# A minibinder against a DUF4375 domain-containing protein

The binder covers a surface of helices and loops on a DUF4375 domain-containing protein from Pseudomonadota, where nonpolar patches lie among charged side chains and exposed backbone groups. The starting design, 70 residues long, meets it with a helix and a four-stranded sheet. All structures and binding changes here come from a computational model, and none is measured.

Target: MQPAFHDKANRLFSAITNDPRWDINDELLFQVAGFTFYGYCFGFGRLVCLMDADDIDAYVADKLTGLGAGAKYVQGMIARARQDFVTDEDAEPVDTDDPLSRLIGIGHSYFSADDFSPLVESVYKNYDLLSGE

Starting binder: EEAEKFIELLKERAIEFIRYLRRRGIKGRIEVEIIEDDDEIKYVVVYIIVGGNKTRIYYDIENEKLYIVR

The two are predicted to dock like this:
């Protein structure tokens, strides 16, 4: 199932990063896009494509570092995102007031999407909201 | 046999997915249908129901392909 994952995840990644609003020098935008993208990849890759979580993490790390971000910085983002997907029976509810958890959840909710336009708009809308408009 | 391993993995991932949704306060369920021909598993169909939206995923076991229908 890994080829199906790469096909759709690459399309979403390109849709976000080829948008005219994309600015690689904007750290907040990078985080908004990165956490949303991770949420999508985990939803689609983990459930639909039945991928190992480590393979999903490696893929996301490759895409984000490929934009020029430092490997340590990207691994920190991925480690934070993975905390929302802990499967312990006694795990605490996800804090829906945490902006990062909201971004991850939005991306995850698109796990079966084929048209990524609404998700791309969500990335830039949330970026605007968090930046103070 | 390989189909049985596939179905077990799928059920594990379905539980994981539902647990995450519940931790977010979201209602959902997953249903699995097995389609056989001559006692051989040919397809597995997964129905993912979240908030009234239904997604259907067809896994073609022999050809190792998946198809998503919304």
């Amino acid at each position: 199932m890994q080829p199906a994952f790469h096909d759709k995840a690459n399309r979403l990644f390109s849709a976000i990063t080829n948008d005219p609003r994309w600015d690689i020098n904007d750290e907040l935008l990078f985080q908004v896009a990165g956490f949303t993208f991770y949420g999508y990849c985990f939803g689609f890759g983990r459930l639909v494509c039945l991928m190992d979580a480590d393979d999903i993490d490696a893929y996301v790390a490759d895409k984000l570092t490929g934009l020029g971000a430092g490997a340590k910085y990207v691994q920190g983002m991925i480690a934070r995102a993975r905390q929302d997907f802990v499967t312990d029976e006694d795990a605490e509810p996800v804090d829906t007031d945490d902006p990062l958890s909201r971004l991850i959840g939005i991306g995850h909710s698109y796990f079966s999407a084929d048209d990524f336009s609404p998700l791309v708009e969500s990335v830039y809308k949330n970026y605007d909201l968090l930046s103070g408009e | 046999e390989e189909a049985e391993k596939f179905i077990e993995l799928l059920k594990e991932r379905a539980i994981e997915f539902i647990r995450y949704l519940r931790r977010r306060g979201i209602k959902g369920r997953i249903e699995v249908e097995i389609i056989e021909d001559d006692d051989e598993i040919k397809y597995v169909v997964v129905y993912i129901i979240v908030g009234g939206n239904k997604t259907r995923i067809y896994y073609d076991i022999e050809n190792e392909k998946l198809y998503i229908v919304r």

Each candidate is made from the incumbent, the best design so far, and compared with it. Substituted residues belong to the binder. Because substitutions arrive together, their individual effects can only be inferred.

1. In p.Arg13Asn/p.Glu16Arg/p.Ile48Leu, the original helix residue Arg13 hydrogen-bonds to the backbone of target Arg46, Leu50 and Met51 and pairs with Asp52. Its neighbor Glu16 pairs with target Arg46, while sheet residue Ile48 touches target Leu47 and Phe111. This candidate may well bind far less tightly than the incumbent. Asn13 keeps only the Arg46 backbone bond and Leu50 packing, and Leu48 loses Leu47. Short reach at 13 and repulsion between Arg16 and target Arg46 are likely costs.

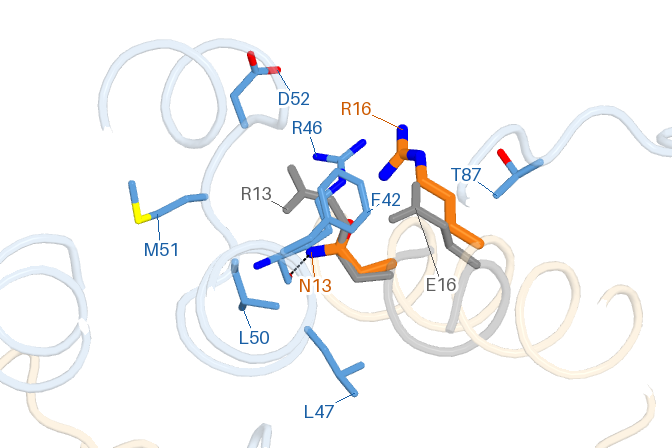
The p.Arg13Asn/p.Glu16Arg site with target Arg46, Leu50 and Asp52, showing old side chains in gray, new ones in orange and target residues in blue. These views use one predicted model apiece and draw its polar contacts as dashes; only those that persist from model to model count as bonds in the text.

2. Candidate p.Glu16Gln/p.Tyr20Ile/p.Glu64Met alters the salt bridge to target Arg46, a helix ring resting on target Asp84, Phe85 and His108, and a strand residue grazing target Met1. Predicted affinity is maintained, and the incumbent stays. Gln16 hydrogen-bonds to Arg46, Ile20 meets Phe85 and Thr87, and binder Arg24 gains a salt bridge to Asp84. These contacts may offset those lost.

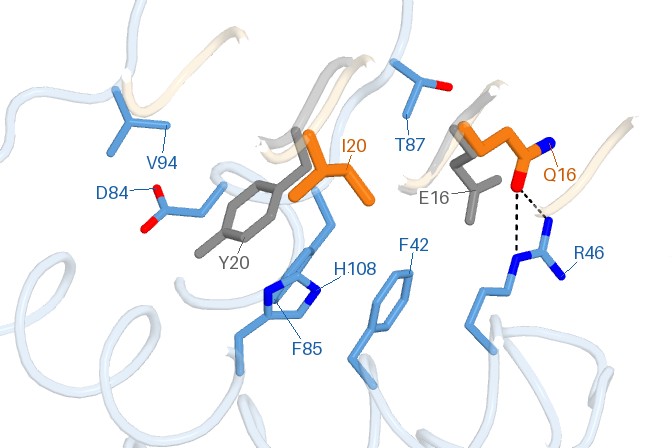
The p.Tyr20Ile/p.Glu16Gln site with target Arg46, Phe85 and His108.

3. Before p.Arg19Met/p.Glu64Gly/p.Leu66Glu, helix residue Arg19 bonds to the backbone of target Thr87, Glu64 skims target Met1, and strand residue Leu66 lies against target Met1, Ala4 and Val48. The substitutions appear to impair modelled binding. Met19 only brushes Thr87, and neither Gly64 nor Glu66 holds a contact. A carboxylate probably suits the nonpolar patch poorly.

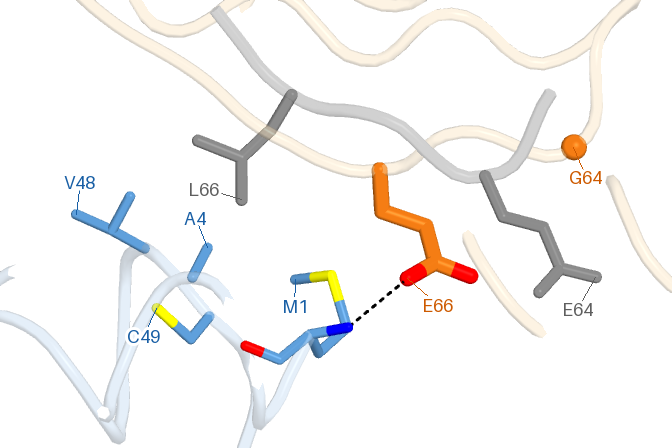
The p.Leu66Glu/p.Glu64Gly site with target Met1, Ala4 and Val48.

4. Candidate p.Arg24Met/p.Tyr59Gln/p.Arg70Asn replaces helix residue Arg24 and strand residue Tyr59, bonded to the backbone of target Gly105 and Val48 respectively, and terminal Arg70, which grazes target Ser112. Computed affinity declines steeply. Met24 touches Val94 and Thr96, but its side chain cannot donate a hydrogen bond. Gln59 makes only glancing contacts and Asn70 no steady ones. The lost backbone bonds plausibly matter.

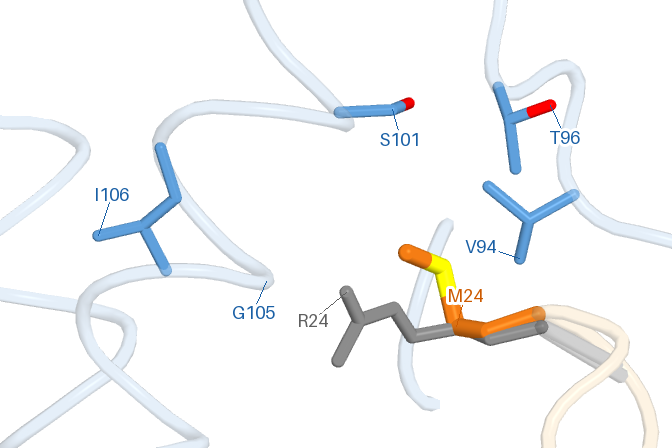
The p.Arg24Met site with target Val94, Thr96 and Gly105.

5. Candidate p.Tyr20Gln/p.Leu21Asn/p.Arg24Ile changes a helix segment where Tyr20 covers target Phe85 and His108, Leu21 lies near His108, and Arg24 reaches target Val94 and Gly105. It is expected to bind far less tightly. The model cannot place it reliably, so no new contacts can explain the result.

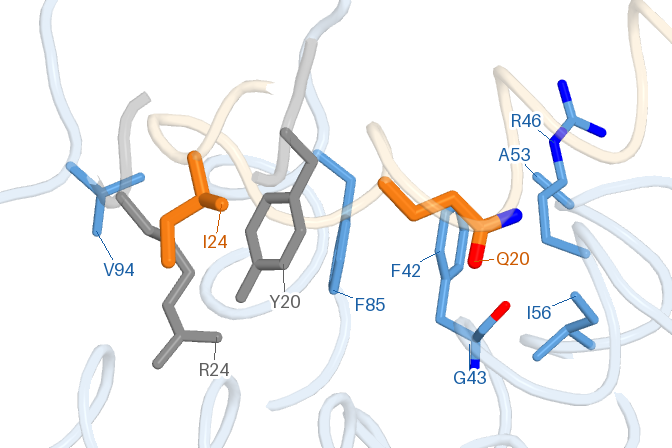
The p.Arg24Ile/p.Tyr20Gln variant, overlaid on the earlier pose, with target Phe85 and Val94.

6. Candidate p.Phe6Val/p.Arg13Glu/p.Leu66Gly replaces a helix ring lying on target Met1 and Leu50, the arginine bonded to the backbone around Leu50, and the leucine on target Val48. Predicted affinity worsens greatly. Val6 and Gly66 make little contact. Glu13 pairs with target Arg46 but loses the backbone bonds, suggesting that hydrogen-bond donation matters more here than complementing that charge.

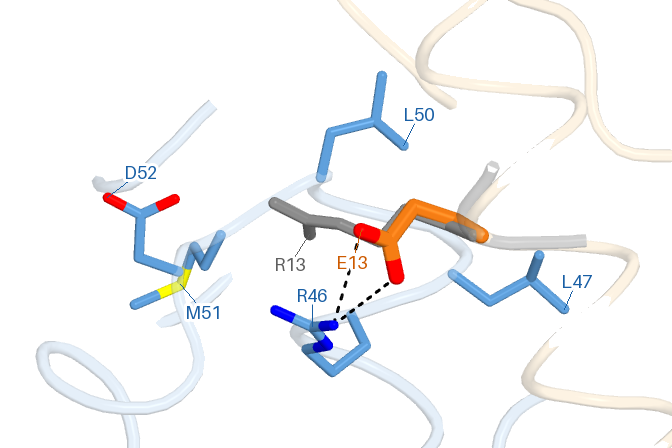
The p.Arg13Glu site with target Arg46, Leu50, Met51 and Asp52.

7. Candidate p.Leu10Ile/p.Ile15Arg/p.Arg19Ile lies wholly in the helix. Leu10 grazes target Leu47 and Leu50, Ile15 has no steady partner, and Arg19 bonds to the target Thr87 backbone. Modelled binding improves, and this becomes the incumbent. Ile10 settles on Leu50 and Ile19 on Thr87, while Arg15 brushes Thr87 and Glu89. Binder Arg24 exchanges its Gly105 bond for Asp84 and the Ser101 backbone. That shift also occurs without benefit in candidate 2, so closer nonpolar packing is the likelier explanation.

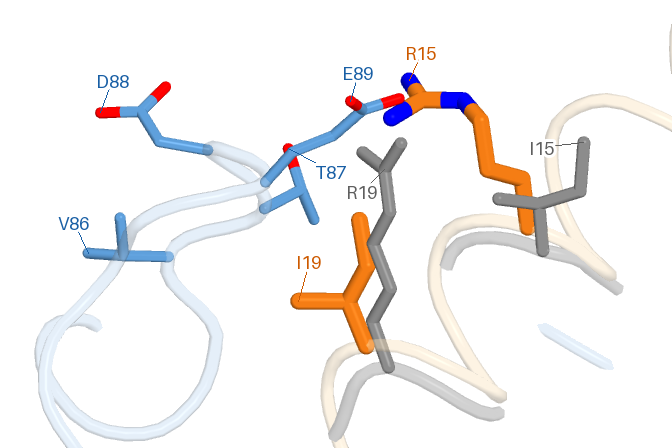
The p.Arg19Ile/p.Ile15Arg site with target Thr87 and Glu89.

8. Candidate p.Arg13Leu/p.Tyr20His/p.Arg23His replaces the arginine beside target Leu50, the ring on target Phe85 and His108, and helix residue Arg23, bonded to the backbone of target Gln83, Asp84, Val86 and Glu92. Computed affinity declines. Leu13 keeps only packing. His20 bonds to the Phe85 and Val86 backbone and His23 to that of Asp88, apparently too little to replace the arginine networks.

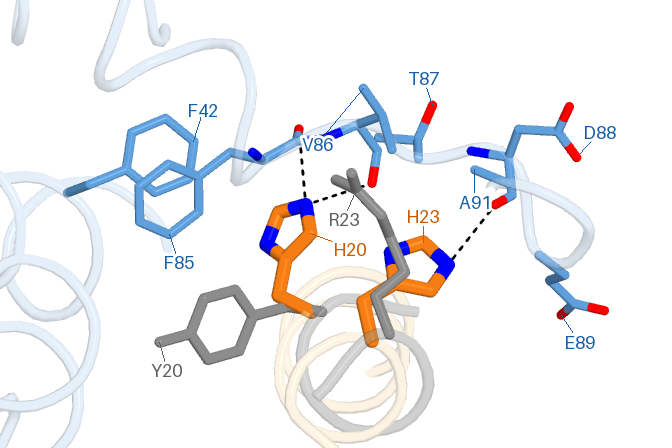
The p.Arg23His/p.Tyr20His site with target Phe85, Val86 and Asp88.

9. In p.Arg13Asn/p.Glu16Gly/p.Ile68Thr, both outgoing helix residues engage target Arg46, and strand residue Ile68 rests on target Val48. The candidate may well bind far less tightly. Asn13 bonds to Arg46 but misses the Leu50 and Met51 backbone, Gly16 forfeits the salt bridge, and Thr68 scarcely reaches Val48. Glycine may also destabilize the helix.

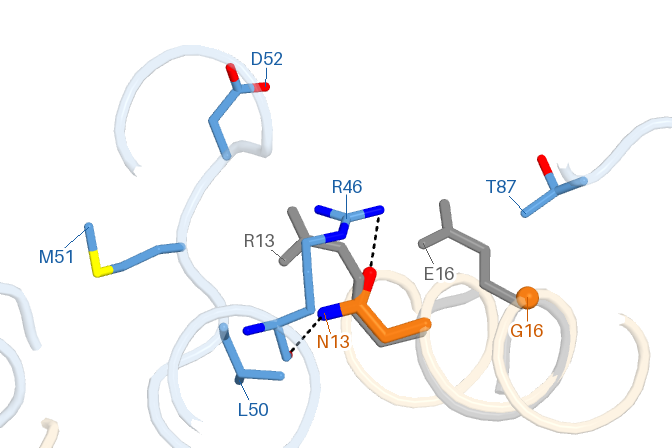
The p.Arg13Asn/p.Glu16Gly site with target Arg46, Met51 and Thr87.

10. Candidate p.Arg15Tyr/p.Glu16Thr/p.Thr55Tyr changes the arginine near target Glu89, the glutamate paired with target Arg46, and a strand residue that touches target Phe111 and bonds to Ser112. Predicted affinity worsens. Tyr15 finds no steady partner, Thr16 loses Arg46, and Tyr55 keeps only Phe111. Added aromatic bulk seems a poor exchange for these polar contacts.

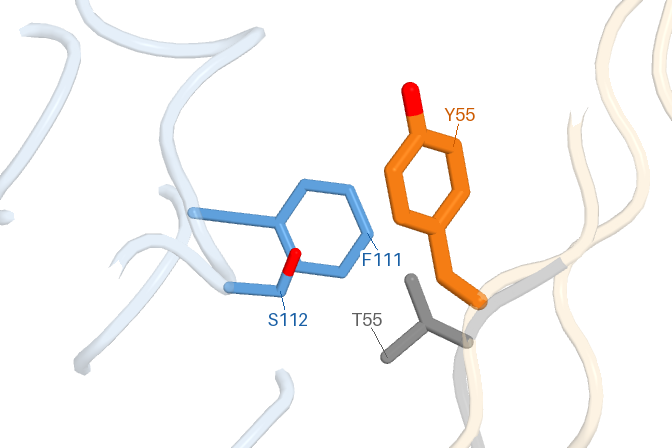
The p.Thr55Tyr site with target Phe111 and Ser112.

11. Before p.Arg13Gln/p.Arg15Asp/p.Tyr59Met, Arg13 and Tyr59 bond to the target backbone around Leu50, and Arg15 lies near target Glu89. The substitutions appear to impair modelled binding severely. Gln13 bonds only to the Arg46 side chain, Asp15 has no steady contact, and Met59 just grazes Leu50. Losing backbone bonds from both helix and sheet probably loosens this region.

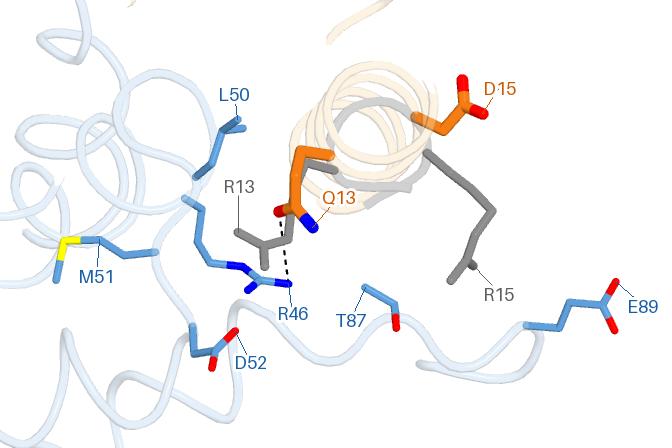
The p.Arg13Gln/p.Arg15Asp site with target Arg46, Leu50 and Glu89.

12. Candidate p.Phe6Lys/p.Arg29Ser/p.Arg70Asn replaces the ring on target Met1 and Leu50, a strand residue without steady contact, and the terminal arginine, now bonded to the target Ser112 backbone. Computed affinity improves, making this the incumbent. Lys6 still touches Leu50, Ser29 stays clear, and Asn70 bonds to both backbone and side chain of Ser112. Binder Tyr59 adds a bond to the Leu47 backbone. These bonds may help, although Asn70 is unengaged in candidate 4, so its value may depend on context.

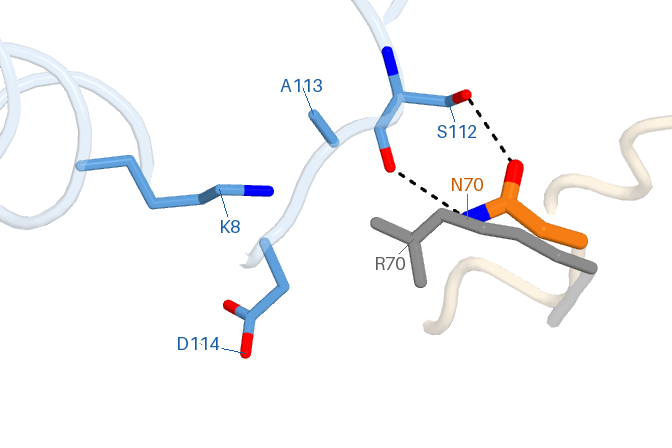
The p.Arg70Asn site with target Ser112 and Ala113.

13. In p.Arg24Met/p.Arg56Ile/p.Tyr59Gln, the outgoing Arg24 engages target Asp84 and Ser101, strand residue Arg56 has no steady partner, and Tyr59 bonds to the backbone of target Leu47 and Val48. The candidate is expected to bind less tightly. Met24 keeps only packing, Ile56 stays clear, and Gln59 retains just the Val48 bond. The same pair at 24 and 59 appears in candidate 4, suggesting that at least one of them is costly.

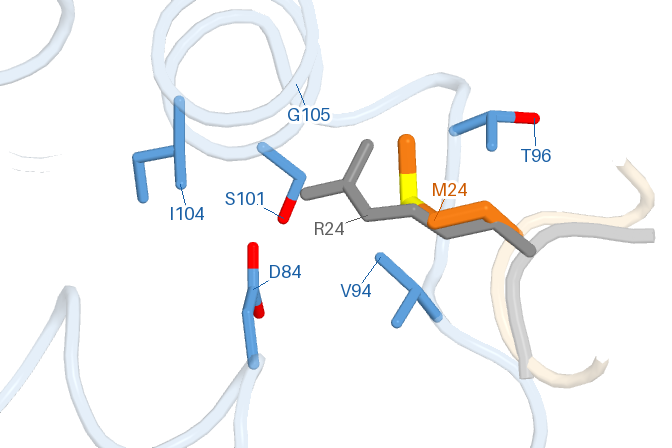
The p.Arg24Met site with target Asp84, Val94 and Ser101.

14. Candidate p.Asp37Glu/p.Asp38Asn/p.Leu66Val changes two acidic residues at a strand's end, neither in steady contact, and the leucine on target Val48. Predicted affinity is maintained, and the incumbent stays. Glu37 and Asn38 remain unengaged, while Val66 touches target Met1 instead. One nonpolar contact seems to replace another.

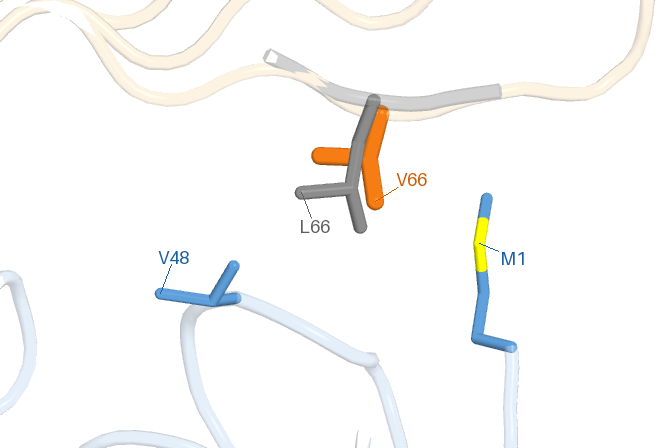
The p.Leu66Val site with target Met1 and Val48.

15. Candidate p.Leu9Ile/p.Arg13Tyr/p.Arg23Glu replaces a helix leucine on target Leu50 and the arginines bonded to the backbone near target Leu50 and Val86. Modelled binding appears severely impaired. No dependable pose emerges, so contacts offer no explanation, though glutamate would be expected to repel the carbonyl oxygens that arginine engages.

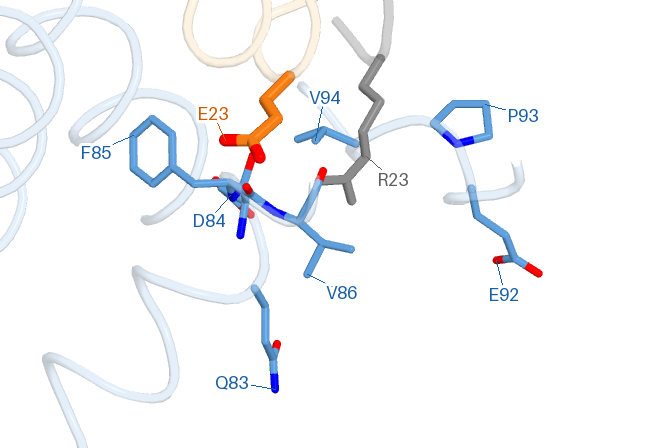
The p.Arg23Glu variant, overlaid on the earlier pose, with target Asp84, Val86 and Glu92.

16. Before p.Arg13Ala/p.Phe17Leu/p.Arg24Lys, Arg13 bonds to the target backbone, helix residue Phe17 spans target Leu47, His108 and Phe111, and Arg24 pairs with target Asp84. Computed affinity declines steeply. Ala13 and Leu17 touch only Leu47, and Lys24 only Val94. The smaller side chains probably leave gaps, and lysine's charge does not preserve the salt bridge.

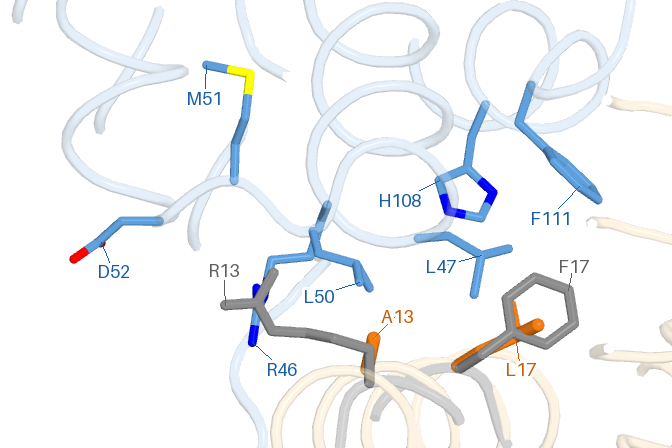
The p.Arg13Ala/p.Phe17Leu site with target Leu47, His108 and Phe111.

The best design is candidate 12, carrying p.Leu10Ile/p.Ile15Arg/p.Arg19Ile and p.Phe6Lys/p.Arg29Ser/p.Arg70Asn. It has a confidently modelled interface and is predicted to bind far better than the starting design.

Final binder: EEAEKKIELIKERAREFIIYLRRRGIKGSIEVEIIEDDDEIKYVVVYIIVGGNKTRIYYDIENEKLYIVN

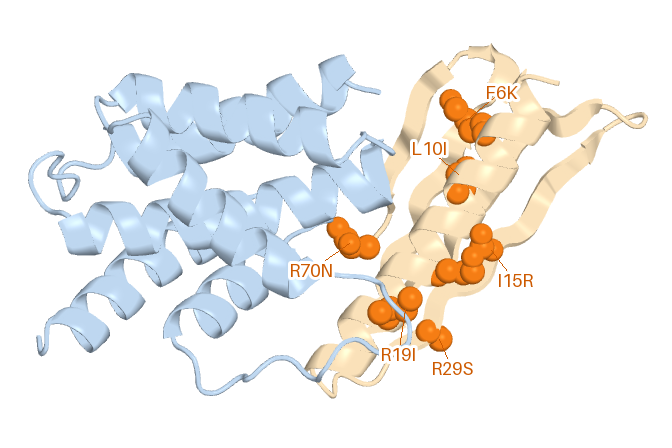
The final complex, with the target pale blue, the binder pale orange and side chains that differ from the start as orange spheres.

The predictions favor arginine at binder positions 13, 23 and 24, where it reaches target backbone groups and Asp84. Every candidate replacing one of these fares worse, though always with other substitutions present. They also favor glutamate, or perhaps glutamine, at 16 opposite target Arg46, and hydrogen-bonding groups on the sheet: Tyr59 for the target Leu47 and Val48 backbone, and Thr55 and Asn70 for target Ser112.

Between these polar sites, the predictions favor nonpolar packing: binder Leu9 and Ile10 on target Leu50, Phe17 across target Leu47, His108 and Phe111, Ile19 on target Thr87, tyrosine or possibly isoleucine at 20 on target Phe85, and aliphatic residues at 57, 66 and 68 near target Val48. They disfavor shortening the key arginines, reversing the charge at 13, 16 or 23, and placing glutamate or glycine at 66.